# A Nanobody Interface on a DUF59 Domain-Containing Protein, Mutation by Mutation

The target is a DUF59 domain-containing protein.

Target sequence: MITKEKIVEVLKSVNDPEIGMDIHTLGLIYDITIKDDSVLIKMTFTSPMCPYGPALLAEVKNKILAVGVKEVAIDLVFEPVWKPSQEVKLMIGIED

Starting binder, a nanobody (residues numbered sequentially along the chain shown): EVQLVESGGGLVQAGGSLRLSCVASGITISSHTMAWYRQPPGNERDWVATIQGGNTYYADSVKGRFTVSRDNAKNTLYLQMNSLEPEDTATYYCWDFRLVIWGQGTLVTVSS

This is the structural model for those sequences.
């Protein structure tokens, strides 16, 4: 049985290639929908102009499929505009 | 059986225009975030343009010259390329962010 907790565990293993922190901790995952053996990930990038987007999403799709999920879809959105949380700012060293 | 097939590439003189098409089959793309990428000879694949909902985004190098659009009735993504320069020479790829798939590519060669 595929659970949201298992999907979260997988997403924590996928790093943003520009920042080097996992995409779940960064707050890039807006929603996870599981129906039967299909998963829909609503997510964003740190910027709309991410040149590494295809490689990042290929890693996401492949790792989720490896868990036993039959179908993976990505709902990539740019609204709301991603903003790092205070915790994330401290972890990656962003100065205010 | 889901496929993205690009067409419309070819040889064109600098200053010219081309319209690339990316026809999707096996899936409806009307709500998908989609993009065009290009791979110049001997180089890595670069981002060109993205369409998401009613919004479009462009690389600085093509802004004002290229327009991404889609025709939902034809299930087709377009890239209108105007004022082409030799630096635009590349294989152009259609990309679907929702399905995480590439098209096969179409070659554009811009001669001086």

Nothing here was measured in a lab: the structures are computed models, and each effect is called from how a structure prediction model scored the interface.

## CDR3 and CDR1 against the target's helix and L76

Would V100->I be a gain or a loss for binding to the target?

A loss, and a large one, by prediction. V100 sits in CDR3, the third binding loop, where it rests against L57, A58 and K61 on a target helix. Isoleucine is just as greasy and only slightly larger, so perhaps there is little spare room here. That is a guess, because the model no longer places the mutant reliably and its new contacts can't be read. The starting design stays the running best.

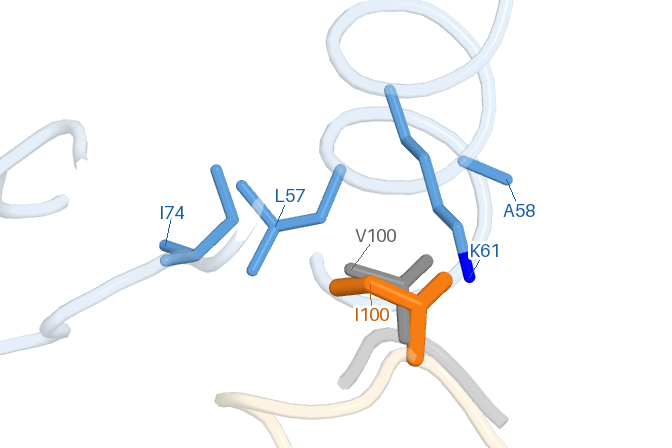
Close-up of V100->I, with the old side chain in gray, the new one in orange and the target's L57, A58, K61 and I74 in blue. The close-ups each come from a single predicted structure, whose polar contacts are dashed; only those that persist from model to model count as bonds in the text.

Do T33->P and Y57->F, made together, make this binder a weaker binder of the target?

Yes, much weaker, the model predicts. In the running best, T33 in CDR1 uses its side chain to hydrogen-bond the backbone of the target's L76, and also touches L76 itself. Y57 in CDR2 lies against the target's P48 and F78. Proline has no hydroxyl, so it cannot replace threonine's side-chain bond, which may be part of the trouble. Phenylalanine keeps tyrosine's ring but drops its hydroxyl. The pair can't be split into shares, and the mutant has no dependable pose. The starting design is kept.

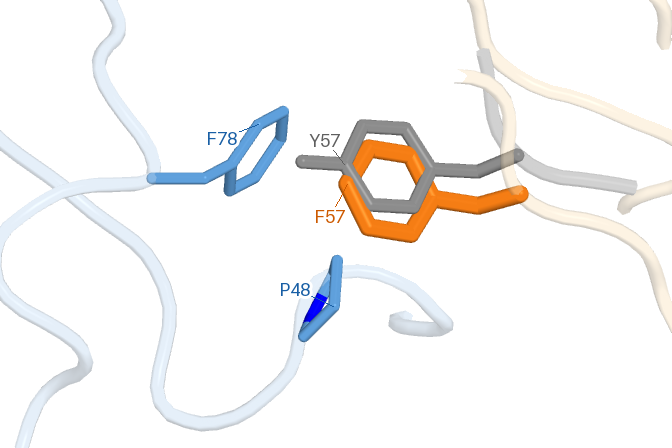
Close-up of Y57->F beside the target's P48 and F78.

Give me a call on Y58->W plus V100->Q: keep, cut, or indifferent?

Cut; predicted binding worsens by a wide margin. Y58, in CDR2, only grazes the target's M49 in the running best, while V100 has the firmer job against L57, A58 and K61. Glutamine puts a polar group where a small greasy side chain was, which plausibly suits L57 and A58 less well. The tryptophan changes at the same time, though, so the blame stays shared, and the mutant's placement is too uncertain to show more. The starting design carries on.

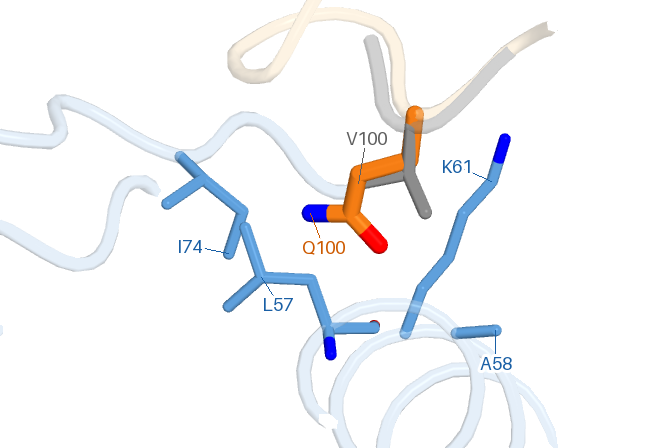
Close-up of V100->Q, the variant laid onto the earlier design's pose, with the target's L57, A58, K61 and I74.

## CDR3 and CDR2 against the target's strands and loops

Verdict on R98->K?

Detrimental, and strongly so in the prediction. R98 is a CDR3 residue that pairs backbone to backbone with the target's I74 and rests on that same residue. Lysine keeps the positive charge, so loss of charge can't be the explanation. The contacts don't supply another one, since the model finds no pose it trusts. The starting design remains the running best.

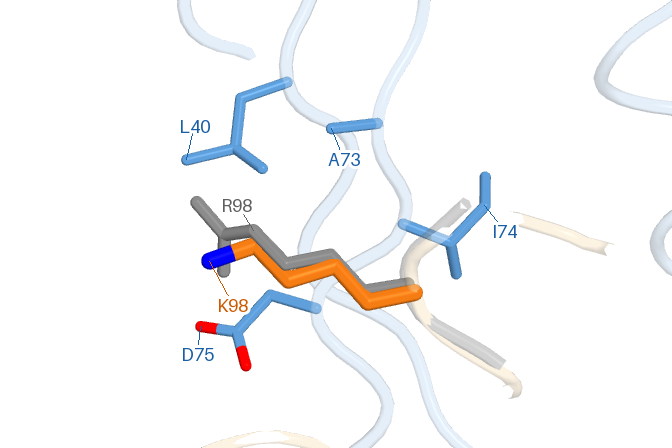
Close-up of R98->K near the target's L40, A73, I74 and D75.

What would you expect if Y57->V were applied to the binder and then tested against the target?

Expect much weaker binding, going by the model. This time position 57 changes alone. The running best has a tyrosine ring here, set against the target's P48 and F78. Valine is greasy but much smaller and has no ring, so it probably covers those two residues less well. The mutant's pose is again unreliable, so the lost contact is inferred rather than seen. The mutation is not carried forward.

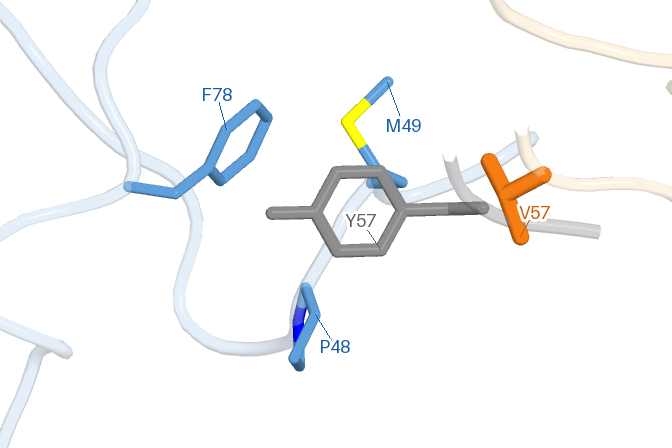
Close-up of Y57->V by the target's P48, M49 and F78.

Would N55->K together with F97->I be a gain or a loss for binding to the target?

A loss, predicted to be large. N55 in CDR2 has only a glancing contact with the target's E79. A lysine there could in principle attract that acidic residue, but no such gain shows up. F97 in CDR3 does more in the running best, filling a greasy patch made by the target's F45, L57 and L76. Isoleucine is greasy too, but smaller and without a ring. Which change does the harm is unclear from this pair, and the modelled pose is too shaky to help. The starting design stands.

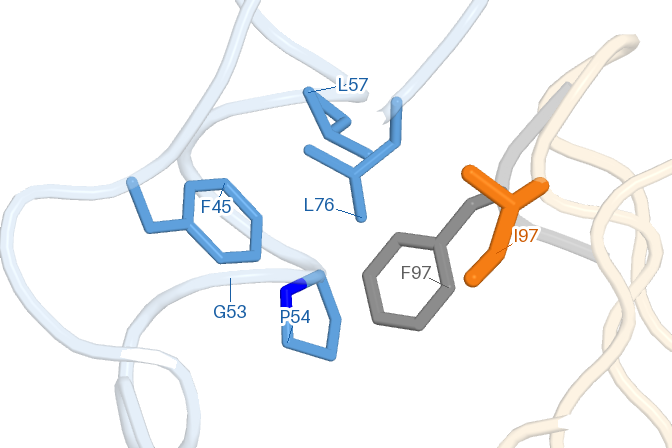
Close-up of F97->I among the target's F45, G53, P54, L57 and L76.

## The middle of CDR3

Do R98->W and L99->F, made together, make this binder a weaker binder of the target?

No, a stronger one, by a plain margin in the prediction. At 98, the arginine's contact was limited to the target's I74. Tryptophan keeps the backbone pairing with I74 and spreads over L40, A73, I74 and D75. Its large, mostly greasy ring likely suits this strand surface better than a charged chain does. At 99, the backbone hydrogen bond to the target's K61 is the same before and after, so the contacts show no clear role for the new phenylalanine. The two arrive together, and the credit can't yet be divided. Both are carried forward in the new running best.

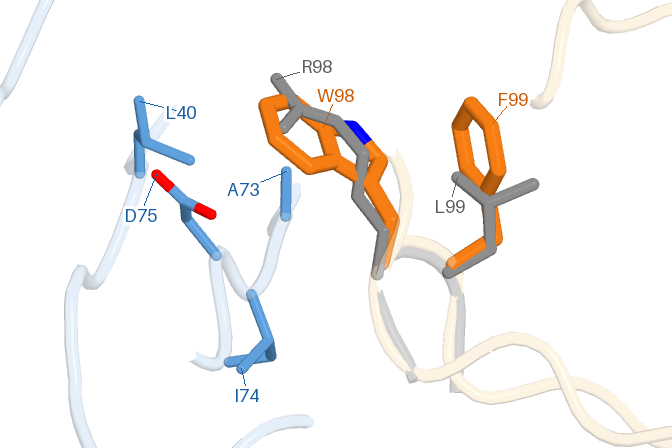
Close-up of R98->W and L99->F with the target's L40, A73, I74 and D75.

Give me a call on W95->F: keep, cut, or indifferent?

Keep; predicted binding improves plainly. W95, in CDR3, rests against the target's P54, and the phenylalanine does the same. One aromatic ring replaces another, and both suit a proline. The smaller ring may simply fit better, but the listed contact is unchanged and doesn't prove it. The running best now carries F95, W98 and F99.

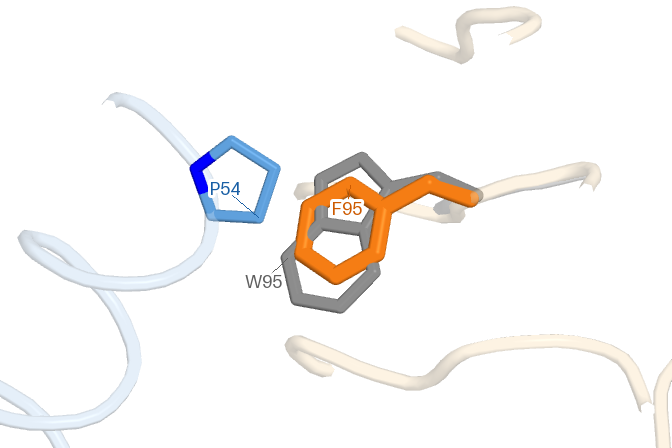
Close-up of W95->F against the target's P54.

## CDR2 and CDR3 around P54, F78 and the strands

Verdict on Y57->K with F95->L?

Detrimental, heavily so by prediction. Lysine at 57 loses the tyrosine's hold on the target's P48 and F78 and settles on nothing in particular. A charged, flexible chain is a poor match for two greasy residues. Leucine at 95 still reaches P54, though without an aromatic ring. The visible loss is at 57, but the mutations were not tried separately, so 95 may contribute as well. The running best is unchanged.

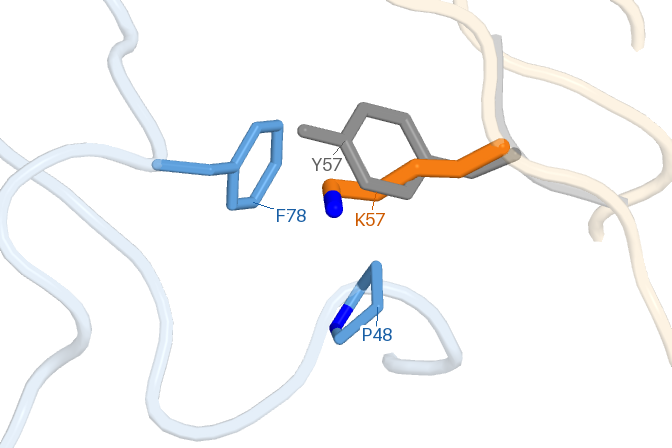
Close-up of Y57->K beside the target's P48 and F78.

What would you expect if W98->E were applied to the binder and then tested against the target?

Expect far weaker binding, the model suggests. W98 covers the target's L40, A73, I74 and D75 in the running best. Glutamate is smaller and negatively charged, so it offers little to the greasy residues and would probably be repelled by D75. The mutant has no trustworthy pose, so this rests on chemistry rather than on visible contacts. W98 stays.

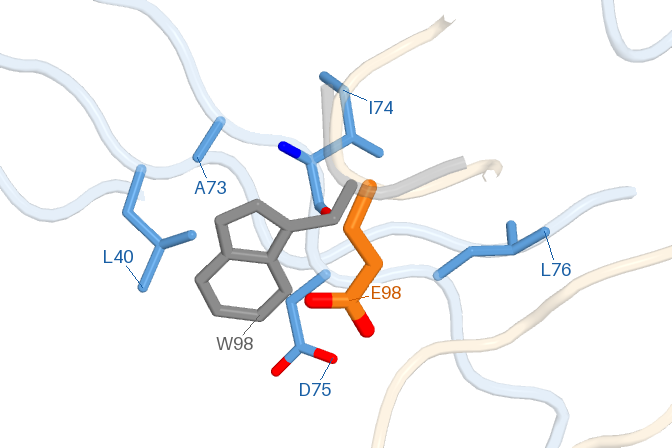
Close-up of W98->E near the target's L40, A73, I74, D75 and L76.

Would F97->W be a gain or a loss for binding to the target?

A loss, and a large one as predicted. F97 touches the target's F45, L57 and L76. Tryptophan keeps all three and adds G53 and P54, so a simple tally of contacts would point the wrong way. The larger ring may be too bulky for this patch, although the contacts themselves don't show a clash. More touching is not always better. The running best keeps phenylalanine.

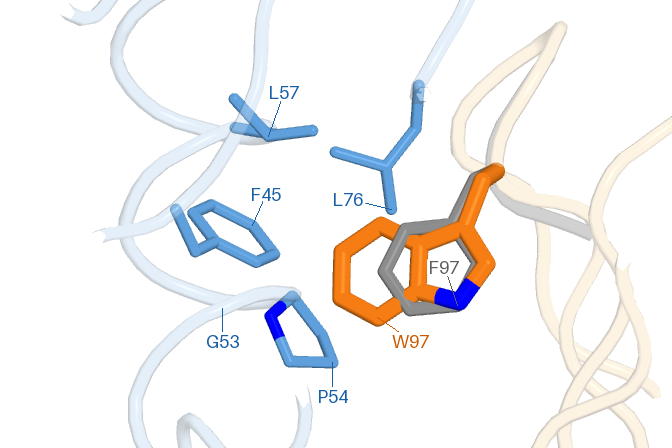
Close-up of F97->W among the target's F45, G53, P54, L57 and L76.

## CDR2 and the patch around F97

Does T50->S make this binder a weaker binder of the target?

No, predicted binding is essentially unchanged. T50, in CDR2, has only a faint contact with the target's F78. Serine is slightly smaller and loses even that, while the binder's T33 picks up a contact with F78. Swapping one small hydroxyl side chain for another at the edge of the interface seems to cost little. With no gain to bank, the mutation isn't carried forward.

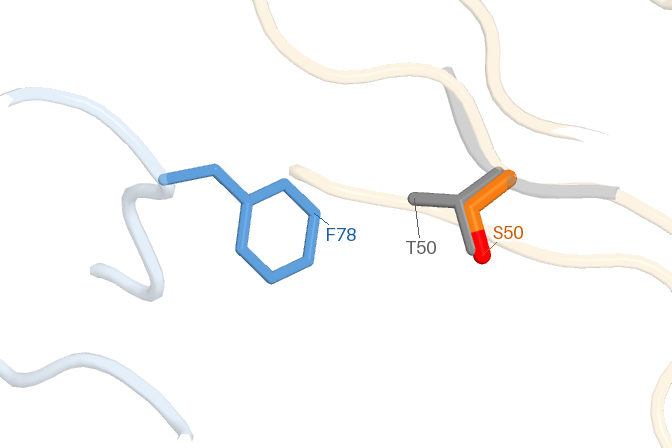
Close-up of T50->S near the target's F78.

Give me a call on F97->I, this time alone: keep, cut, or indifferent?

Cut; binding is predicted to worsen. Isoleucine still touches the target's L57 and L76 but no longer reaches F45, probably because it is smaller and lacks the ring. Elsewhere, the binder's T33 loses its packing against L76, while the Q52 side chain gains a hydrogen bond to the L76 backbone. That new bond evidently doesn't make up the difference. F97 stays in the running best.

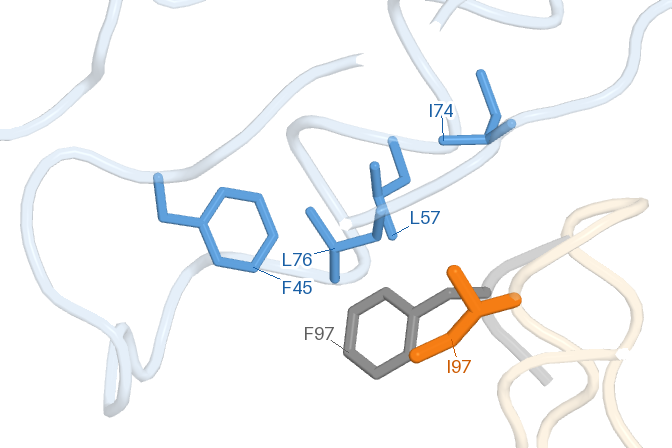
Close-up of F97->I with the target's F45, L57, I74 and L76.

Verdict on Q52->M?

Detrimental, according to the prediction. Q52 is a CDR2 residue lying against the target's V77 and F78, and methionine touches the same two. What changes is elsewhere in the binder, where T33 gives up its packing on L76. Methionine also lacks glutamine's polar group, which may matter here, but the contacts leave the cause open. Glutamine is retained.

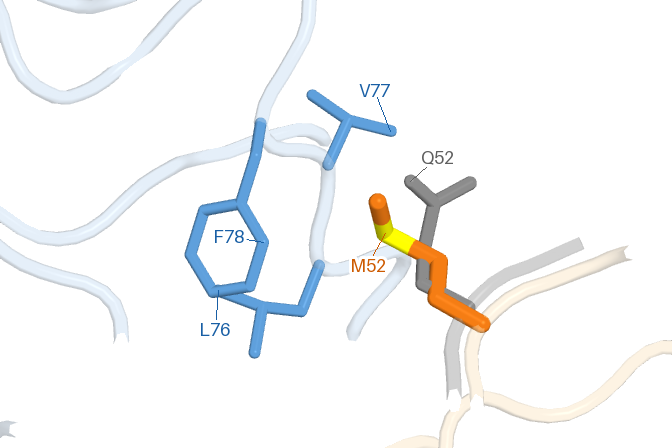
Close-up of Q52->M by the target's L76, V77 and F78.

## P54, L76 and the strand surface

What would you expect if F95->A were applied to the binder and then tested against the target?

Expect much weaker binding, by the model's estimate. F95 rests on the target's P54, and alanine, with almost no side chain, makes no lasting contact at all. The effect also spreads, since the binder's F97 loses its touch on F45. The likeliest reading is that position 95 needs real bulk to cover P54. The running best keeps F95.

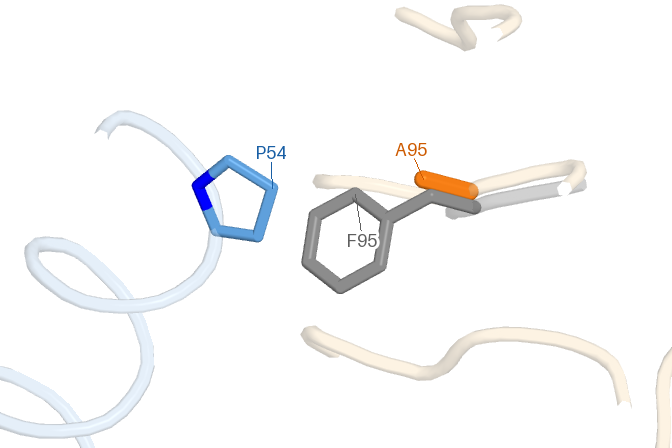
Close-up of F95->A at the target's P54.

Would T33->L be a gain or a loss for binding to the target?

A loss, the model predicts. Leucine still packs against the target's L76, but it has no polar group, so the side-chain hydrogen bond to the L76 backbone disappears. Other contacts shift too: Q52 and Y57 both let go of F78, and F97 lets go of F45, while V100 gains I74. The lost hydrogen bond is a reasonable suspect, alongside those knock-on losses. T33 remains.

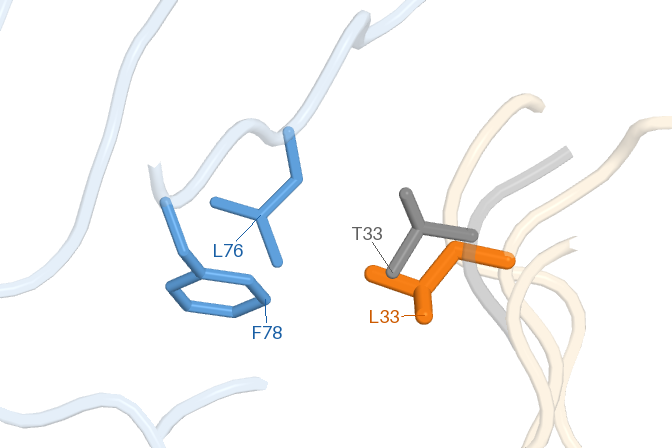
Close-up of T33->L beside the target's L76 and F78.

Do Y57->D and W98->F, made together, make this binder a weaker binder of the target?

Yes, weaker, in the prediction. Aspartate at 57 swaps a ring for a small charged group and is left with only light contact with the target's P48 and M49, losing F78. Phenylalanine at 98 keeps the backbone pairing with I74 and still covers L40, A73 and I74, but not D75. Q52 gains a side-chain hydrogen bond to the L76 backbone, without rescuing the result. Both mutations trim contacts, so neither can be singled out. The running best is unchanged.

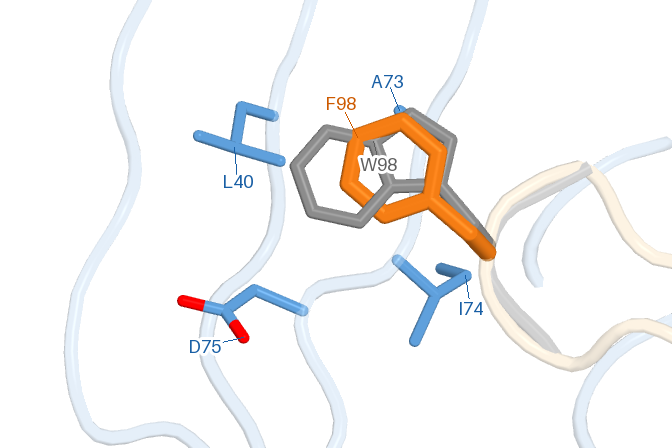
Close-up of W98->F over the target's L40, A73, I74 and D75.

## The overall best

The best design is the starting nanobody with R98->W, L99->F and W95->F. It is predicted to bind far better than the start, and its interface is modelled with moderate confidence.

Final binder sequence: EVQLVESGGGLVQAGGSLRLSCVASGITISSHTMAWYRQPPGNERDWVATIQGGNTYYADSVKGRFTVSRDNAKNTLYLQMNSLEPEDTATYYCFDFWFVIWGQGTLVTVSS

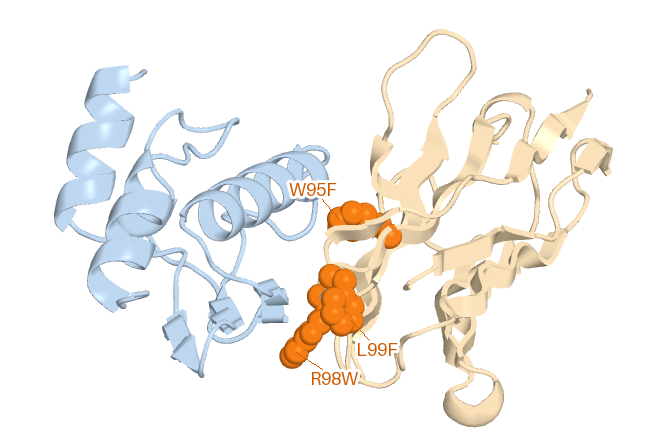
The whole final complex, with the target in pale blue, the binder in pale orange and the side chains that differ from the start as orange spheres.

## What this target wants from a binder

The predictions favor a mostly greasy, aromatic CDR3, with polar side chains at a few set places.

At 98, they favor a broad aromatic over the target's L40, A73, I74 and D75. Tryptophan arrived alongside L99->F, but replacing it alone with glutamate is very costly in the model, which supports its role. What F99 adds is unresolved.

At 95, they favor an aromatic against P54. Phenylalanine outscores tryptophan, and alanine fares badly. Leucine was tried only alongside a change at 57, so its own effect is uncertain.

At 97, phenylalanine suits the patch of F45, L57 and L76; isoleucine and tryptophan both score worse. At 100, valine is best left alone against L57, A58 and K61. Even isoleucine is costly there, and glutamine failed only as part of a pair.

At 57, keep tyrosine against P48 and F78. Valine alone is very costly, while phenylalanine, lysine and aspartate were tested only in pairs. At 33, keep threonine, which both bonds to the L76 backbone and touches L76. At 52, glutamine is favored over methionine beside V77 and F78. Position 50 looks tolerant, at least of serine.

Going by the predictions, avoid placing charge over the greasy patches or trading the aromatic side chains that cover them for small ones. Nor should a bigger side chain with more contacts be assumed to give stronger predicted binding.